Client: Which surface of the target does my minibinder cover? The target is an HD family hydrolase.

Target sequence: MSFIQTLSGKHFDYLNAQTDDVDIEDIATALSNICRFAGHLPEFYSVAQHSVLCSQIVPQEYAFEALMHDAAEAYCQDIPAPLKRLLPDYRRIETLVDDLIRSKFGLPLHQSDLVKYADLTMLATERRDLEIDDGTPWLILEGVPASDLIQVVPLRPGQAYGLFMKRFNELSEARQ

Starting binder: MNELVKKVVAEIAKQFFEDLKEKGINLKDPFASFVAAMQAEKKIVKKYKDELTPEDKSEVLKEMFEVFYEFLKEVKKQ

Backbone model:
């Protein structure tokens, strides 16, 4: 047995999944219920909210990619990088899931630089606003400052779900 | 885009290009250039923090990413 059942009733098989097994509402539901930083936060802050924020700061051409850049976590969870390095089979499967999702939604195979930079900007800003910056340098940030033009205020799962779906619909219409 | 947002974005862009020259940043290093752009944003936004609405702030940040995107395209032509 190699599948999970999603909220929409699909059987997502990690080894045999096809684009028809992927559903945007399943993605939005899962991402809105996944807390960033492996839950080591004073309040809940979702991957869905992070994704919406990233989509709002990049050029229009990159907004849909930014919204969807963590969509594979809907099926694979948000696993910390130190743990992933110890789990090569997990990383291989995560890549297959990410490729499948990128194929379904017409996204570039590799993340664009501007999406990466938006992601780093949001990481720095989240670290400041969620009170998890103890002054220790995080190497992955390498001098990227938090933005003074954004303040992160955590939303509840249902609110984040609504914003994610609204943003998805807006950006999907713009792409037609 | 309102006139205040246009003014702030223009000042950020000017500061960014001045900082690139002053610091001797390798223009073919897009990450170093991005850090410089974010640092320029921080310098300029400090002057305007009480004049910008939340909507203005969001628009300034988006436009700064647009400026940086155009910069990257120009560097690739060279």
């Amino acid at each position: 047995m190699s599948f999970i059942q999603t909220l929409s009733g699909k059987h997502f098989d990690y080894l045999n999944a096809q684009t028809d097994d992927v559903d945007i509402e399943d993605i939005a539901t899962a991402l809105s219920n996944i807390c960033r930083f492996a839950g080591h936060l004073p309040e809940f802050y979702s991957v869905a909210q992070h994704s919406v924020l990233c989509s709002q700061i990049v050029p229009q051409e990159y907004a849909f990619e930014a919204l969807m850049h963590d969509a594979a976590e809907a099926y694979c969870q948000d696993i910390p990088a130190p743990l992933k390095r110890l789990l090569p089979d997990y990383r291989r499967i995560e890549t297959l899931v990410d490729d499948l999702i990128r194929s379904k939604f017409g996204l570039p195979l590799h993340q664009s630089d501007l999406v990466k930079y938006a992601d780093l900007t949001m990481l720095a800003t989240e670290r400041r606003d969620l009170e998890i910056d103890d002054g220790t340098p995080w190497l992955i940030l390498e001098g990227v400052p938090a933005s003074d033009l954004i303040q992160v205020v955590p939303l509840r799962p249902g609110q984040a779900y609504g914003l994610f779906m609204k943003r998805f619909n807006e950006l999907s219409e713009a792409r037609q | 885009m309102n006139e205040l947002v246009k003014k702030v974005v223009a000042e950020i862009a000017k500061q960014f290009f001045e900082d690139l020259k002053e610091k001797g940043i390798n223009l073919k290093d897009p990450f170093a250039s991005f850090v410089a752009a974010m640092q320029a944003e921080k310098k300029i936004v400090k002057k305007y923090k009480d004049e910008l609405t939340p909507e203005d702030k969001s628009e300034v940040l988006k436009e700064m990413f647009e400026v940086f995107y155009e910069f990257l395209k120009e560097v690739k032509k060279q």

Consultant: It covers a largely hydrophobic patch built from three stretches of the target: I57 to Y62, the helix around Y117, and the loop from E142 to I150. Acidic residues border the patch, and the binder lays its second and third helices across it. The structures and every effect on binding are computed, reflecting a prediction model's assessment of the interface rather than any measurement.

Client: Each round is compared with the reference, the best design up to that point. What does the binder edit F65->L do?

Consultant: F65, on helix 3, sits among target I57, V58, Y117 and A118. The edit is strongly disfavored by the calculation. Leucine reaches only I57, so it is probably too small to span this hollow.

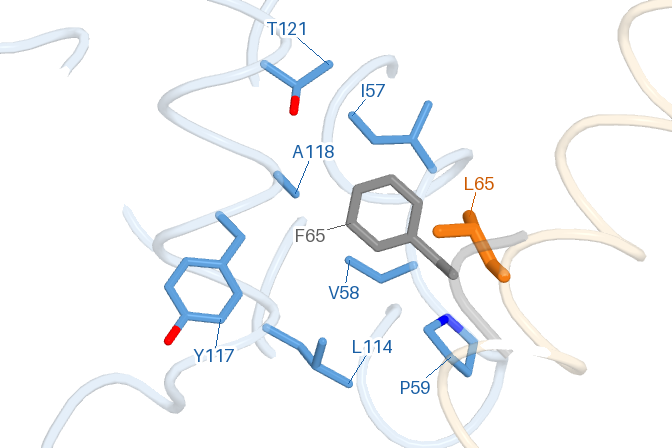
F65->L amid target I57, V58, Y117 and A118, with the old side chain gray, the new one orange and target residues blue. Each close-up shows one of several predicted models, with close polar atoms joined by dashes; the text follows the consensus of the predictions, so the two can differ.

Client: How about M38->L with V60->N?

Consultant: M38 on helix 2 rests against target P145 and S147, and V60 on helix 3 against target L149. The modelled interaction gets much weaker. No reliable binding position emerges, so there are no new contacts to interpret, and neither edit can be blamed alone.

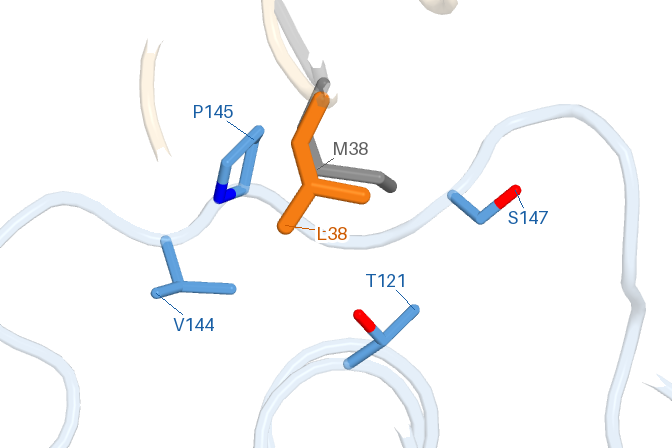
M38->L, superimposed on the earlier design's pose, near target P145 and S147.

Client: What comes of K42->I with E66->D?

Consultant: K42 on helix 2 forms a salt bridge with target D148, while E66 on helix 3 touches target P59. This pair is expected to reduce affinity greatly. Isoleucine meets target P145 instead, and aspartate stays on P59. The lost bridge is a plausible cause, though the round doesn't isolate it.

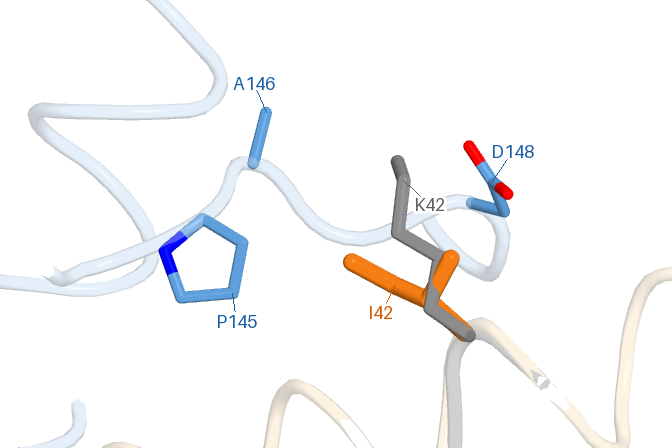
K42->I beside target P145, A146 and D148.

Client: And F34->Y with K42->E?

Consultant: F34 on helix 2 lies against target Y117 and V144, and K42 pairs with target D148. The calculation strongly disfavors the combination. Tyrosine keeps both contacts and adds hydrogen bonds to target T121 and the Y117 backbone, while glutamate only grazes target P145 and D148. Like charges may repel, or the hydroxyl may be costly to bury.

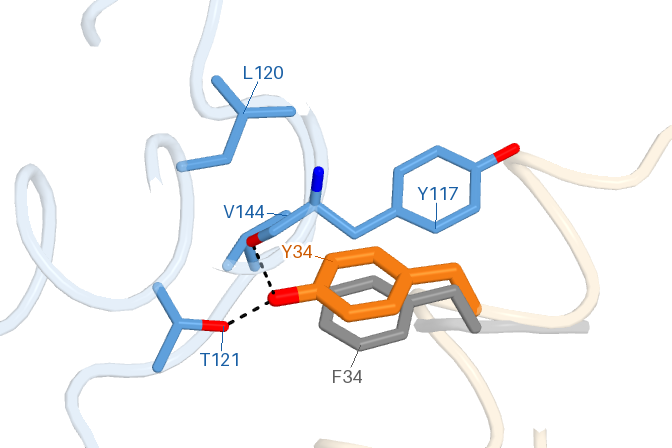
F34->Y among target Y117, L120, T121 and V144.

Client: What about E66->Q?

Consultant: E66 leans on target P59. Glutamine is expected to enhance affinity, and this design becomes the reference. The contact remains P59, so packing doesn't explain the gain. Perhaps shedding a negative charge helps near an acidic edge that includes target E61.

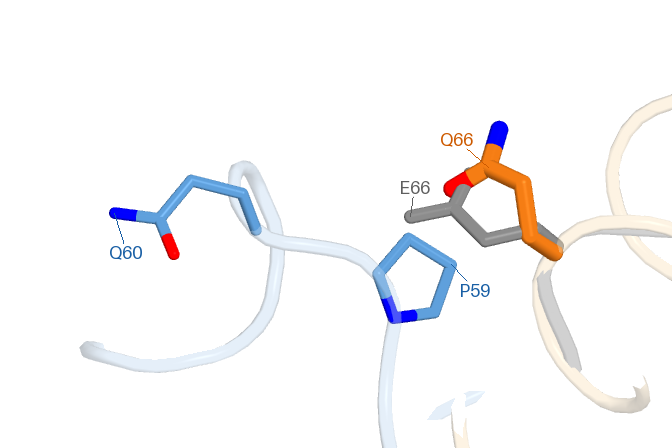
E66->Q next to target P59 and Q60.

Client: How does F68->Y fare?

Consultant: F68 on helix 3 covers target L114 and Y117. The modelled interaction gets weaker. Tyrosine touches the same pair, so the contacts offer no clear reason, although its hydroxyl may be unwelcome on this hydrophobic surface.

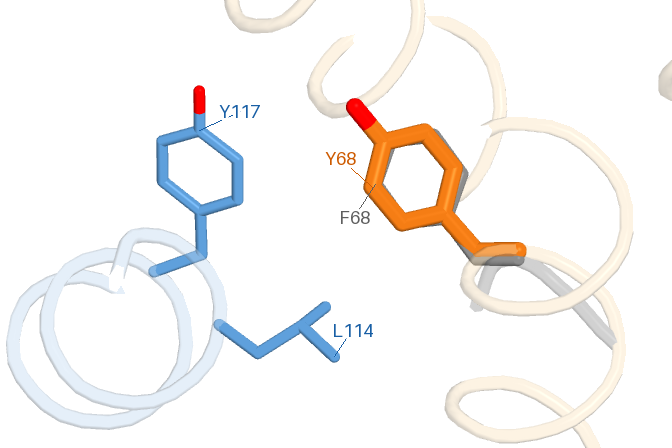
F68->Y against target L114 and Y117.

Client: What happens with F34->L?

Consultant: The F34 ring contacts target Y117 and V144. Leucine is disfavored by the calculation. It keeps both partners, but neighboring contacts shift: binder M38 gains target T121, for example, while binder F31, F65 and F68 lose target V144, V58 and L114, respectively. The smaller side chain seems to change how both helices settle.

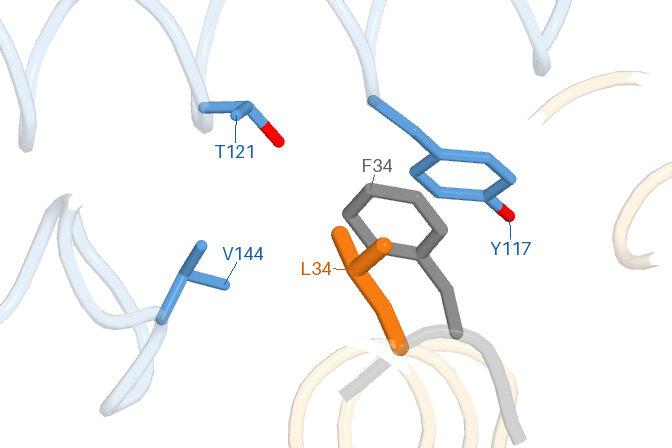
F34->L near target Y117, T121 and V144.

Client: And F34->V together with K57->E?

Consultant: F34 sits on target Y117 and V144, and K57 on helix 3 lies along target L149. Affinity is expected to fall sharply. The prediction cannot place this binder with confidence. Valine may underfill the site, or glutamate may be repelled by target D148, but the effects can't be separated.

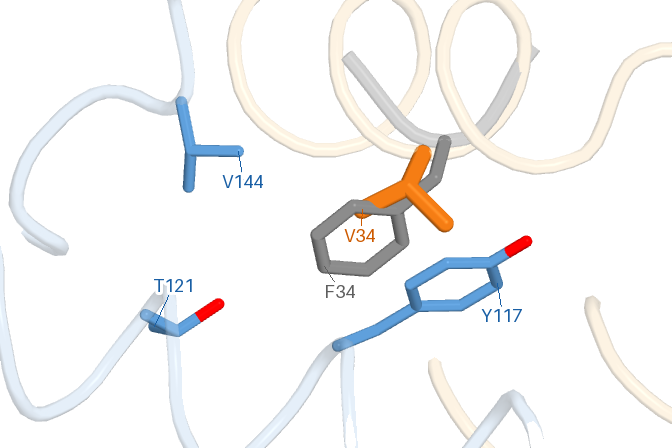
F34->V, overlaid on the earlier design's pose, with target Y117, T121 and V144.

Client: What about E41->I with F65->M?

Consultant: E41 on helix 2 hydrogen-bonds to target S147 and touches L149, while F65 spans target I57, V58, Y117 and A118. The pair is heavily disfavored by the calculation, and the bound arrangement becomes uncertain. Isoleucine's side chain cannot form that hydrogen bond and methionine lacks the broad ring, so either could contribute.

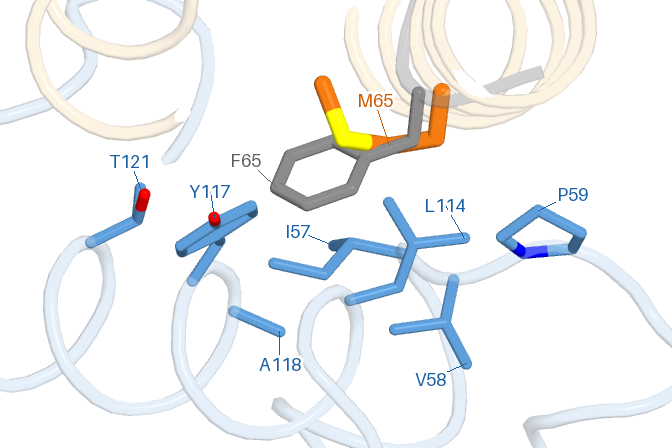
F65->M, placed on the earlier design's pose, among target I57, V58, Y117 and A118.

Client: How do K57->F and L61->F do?

Consultant: Both original residues touch target L149, and L61, also on helix 3, reaches target I57 and I150 as well. The modelled interaction becomes far weaker, with no dependable placement of the binder. Two rings may be more bulk than this area accepts.

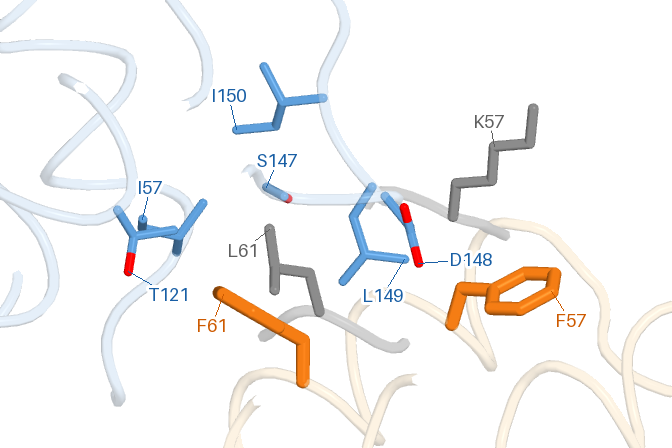
L61->F and K57->F around target I57, L149 and I150.

Client: What does M38->F do?

Consultant: M38 lies along the target loop at P145 and S147. The edit is expected to reduce affinity substantially. Phenylalanine keeps P145 but trades S147 for target T121, and binder V35 loses target G143. A rigid ring probably follows this loop less well than flexible methionine.

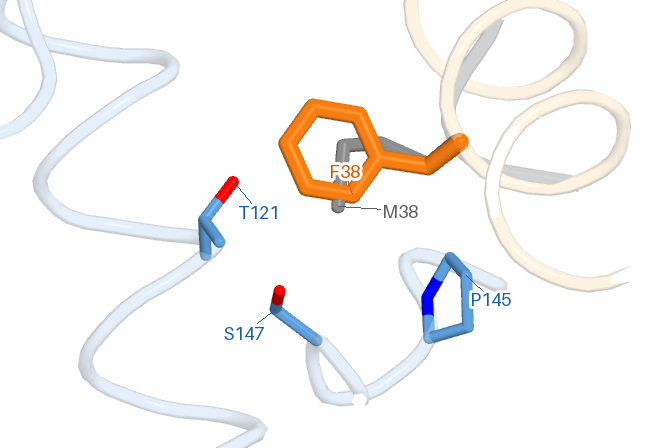
M38->F beside target T121, P145 and S147.

Client: And V35->H with Q66->L?

Consultant: V35 on helix 2 touches target G143, and Q66 touches target P59. The calculation disfavors this pair. Histidine adds a hydrogen bond to the G143 backbone and leucine stays on P59, while binder F65 gains target L114 and binder F31 loses target L120. These mixed changes don't reveal which edit is responsible.

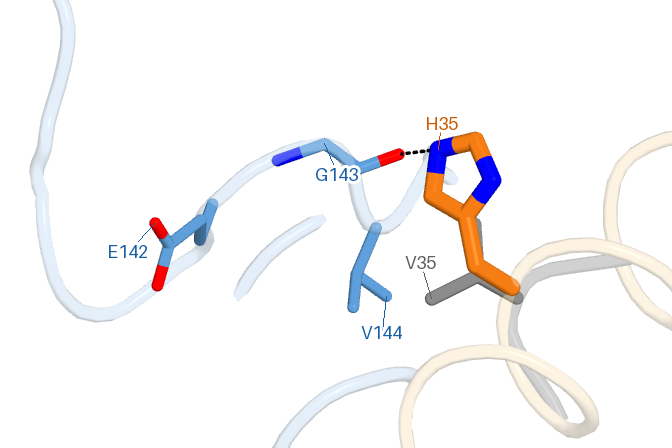
V35->H by target E142, G143 and V144.

Client: What about F31->K?

Consultant: F31 on helix 2 contacts target Y117, L120, E142 and V144. Predicted affinity is essentially unchanged, so the reference keeps phenylalanine. Lysine gives up L120 and V144 but still touches Y117, hydrogen-bonds to it through its own backbone, and forms a salt bridge with E142. The polar gains may offset the lost packing.

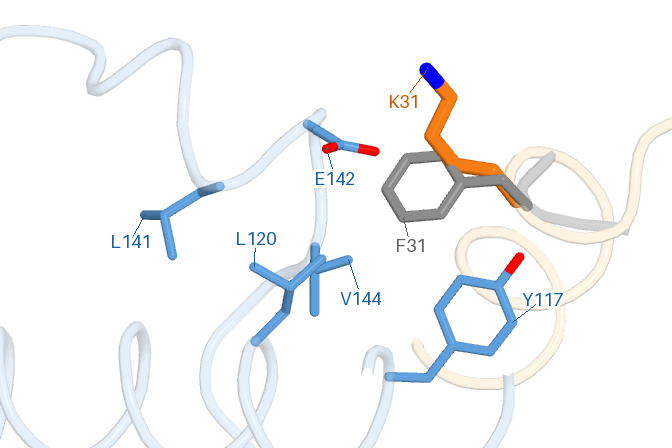
F31->K among target Y117, L120, E142 and V144.

Client: What comes of P30->K with S58->I?

Consultant: P30 on helix 2 only brushes target Y117, and S58 on helix 3 just reaches target L149. The modelled interaction gets stronger, and both edits enter the reference. Lysine forms a salt bridge with target D113, while isoleucine makes only glancing contact with target Q56 and L149. The bridge looks the likelier explanation, but neither edit appears alone.

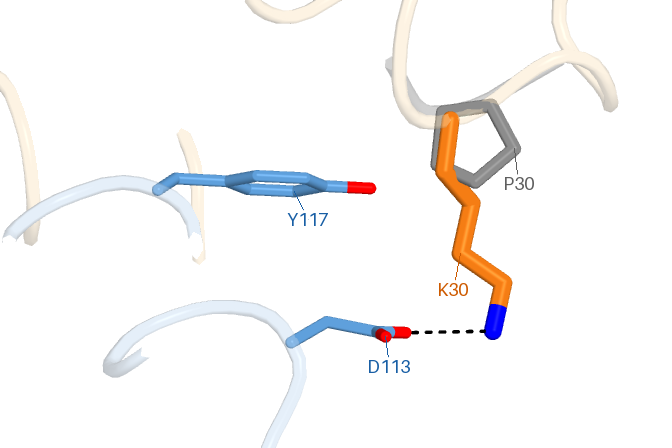
P30->K near target D113 and Y117.

Client: How about F68->Q with Y69->F?

Consultant: F68 covers target L114 and Y117. Its neighbor Y69 lies against target P59, E61, Y62 and L114, and hydrogen-bonds to E61. Together the edits are expected to reduce affinity greatly. Glutamine scarcely reaches L114, and phenylalanine keeps the packing without the hydrogen bond. Either loss may matter, and new contacts from binder E41 and I58 apparently don't compensate.

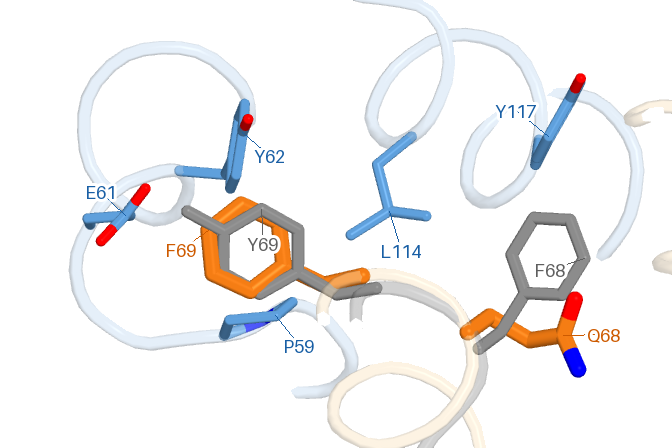
Y69->F and F68->Q with target P59, E61, Y62, L114 and Y117.

Client: What happens with F34->H?

Consultant: F34 still rests on target Y117 and V144. Histidine is strongly disfavored by the calculation. It hydrogen-bonds to target T121 and the Y117 backbone, as tyrosine does, but loses V144, and binder F31 and V35 also lose contacts. Taken with the other edits here, this suggests that a full nonpolar ring is worth more than added hydrogen bonds.

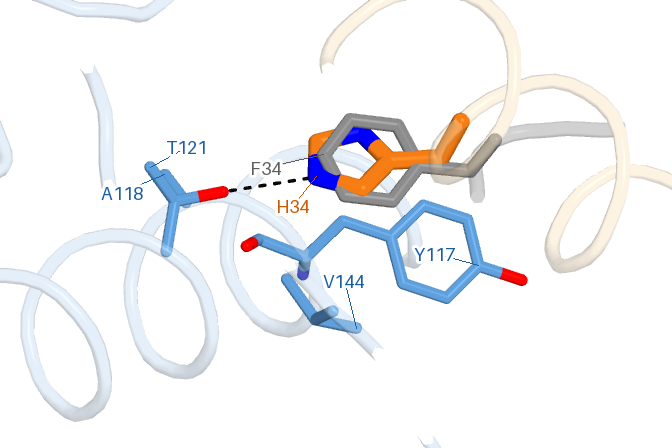
F34->H amid target Y117, A118, T121 and V144.

Client: And L61->Y?

Consultant: L61 nestles among target I57, L149 and I150. With tyrosine, the modelled interaction gets much weaker, and no trustworthy bound structure results. The space is probably too tight for an aromatic ring, which also fits the round containing L61->F.

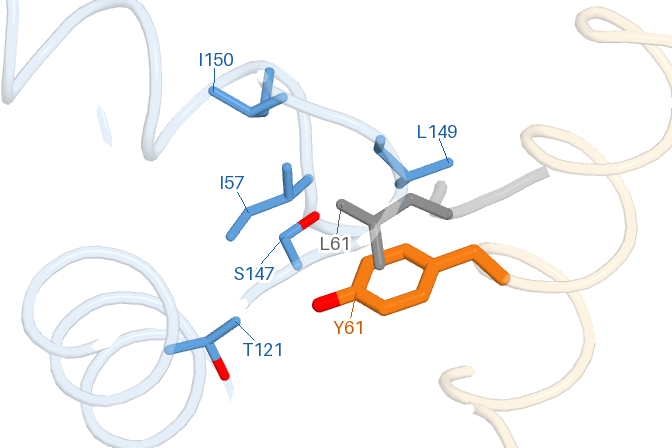
L61->Y near target I57, L149 and I150.

Client: What do K30->R and Q39->H do?

Consultant: K30 pairs with target D113, and Q39 on helix 2 skims target P145. The calculation has no real preference, so the reference stands. Arginine preserves the salt bridge, suggesting that either positive side chain can serve. Histidine sits more fully on P145, without an evident net benefit.

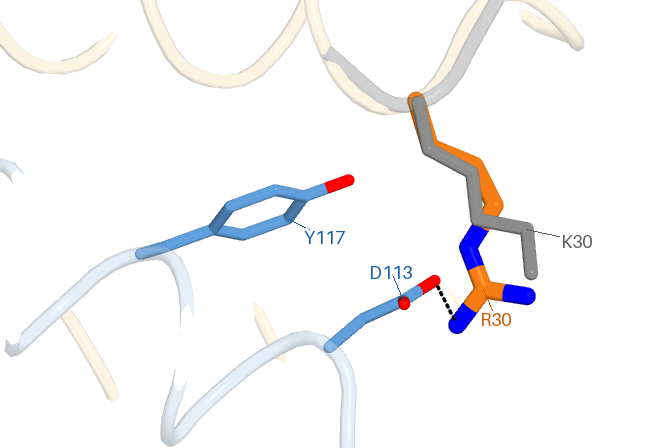
K30->R beside target D113 and Y117.

Client: Which design comes out best overall?

Consultant: The one carrying E66->Q, P30->K and S58->I. It is expected to bind more strongly than the starting design, and its interface is predicted with confidence.

Its sequence is: MNELVKKVVAEIAKQFFEDLKEKGINLKDKFASFVAAMQAEKKIVKKYKDELTPEDKIEVLKEMFQVFYEFLKEVKKQ

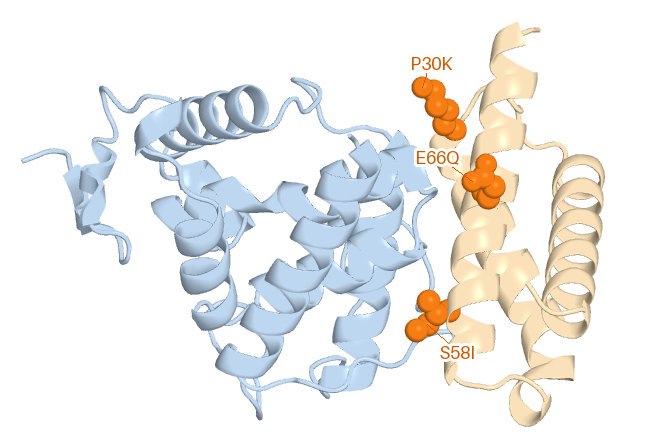
The whole final complex, with the target pale blue, the binder pale orange and the side chains that differ from the start as orange spheres.

Client: So what does this target want from a binder?

Consultant: The predictions favor a closely fitted hydrophobic center. On the binder, that means phenylalanine at 34 against target Y117 and V144, phenylalanine at 65 reaching from target I57 to Y117, and phenylalanine at 68 over target L114 and Y117. They also favor leucine at 61 among target I57, L149 and I150, and flexible methionine at 38 along the target's P145 loop. Single edits support each of these choices.

Around that center, they favor side chains suited to an acidic rim. Neutral glutamine is preferred to glutamate at binder position 66. A positive residue at 30 facing target D113, lysine at 42 facing target D148, and tyrosine at 69 bonding to target E61 also look useful, though that evidence comes from paired edits. Binder position 31 accepts either phenylalanine or lysine.

The predictions argue against shrinking the rings at binder positions 34 and 65, putting rings at 38 or 61, and adding polar groups at 34 or 68, even where a new hydrogen bond forms.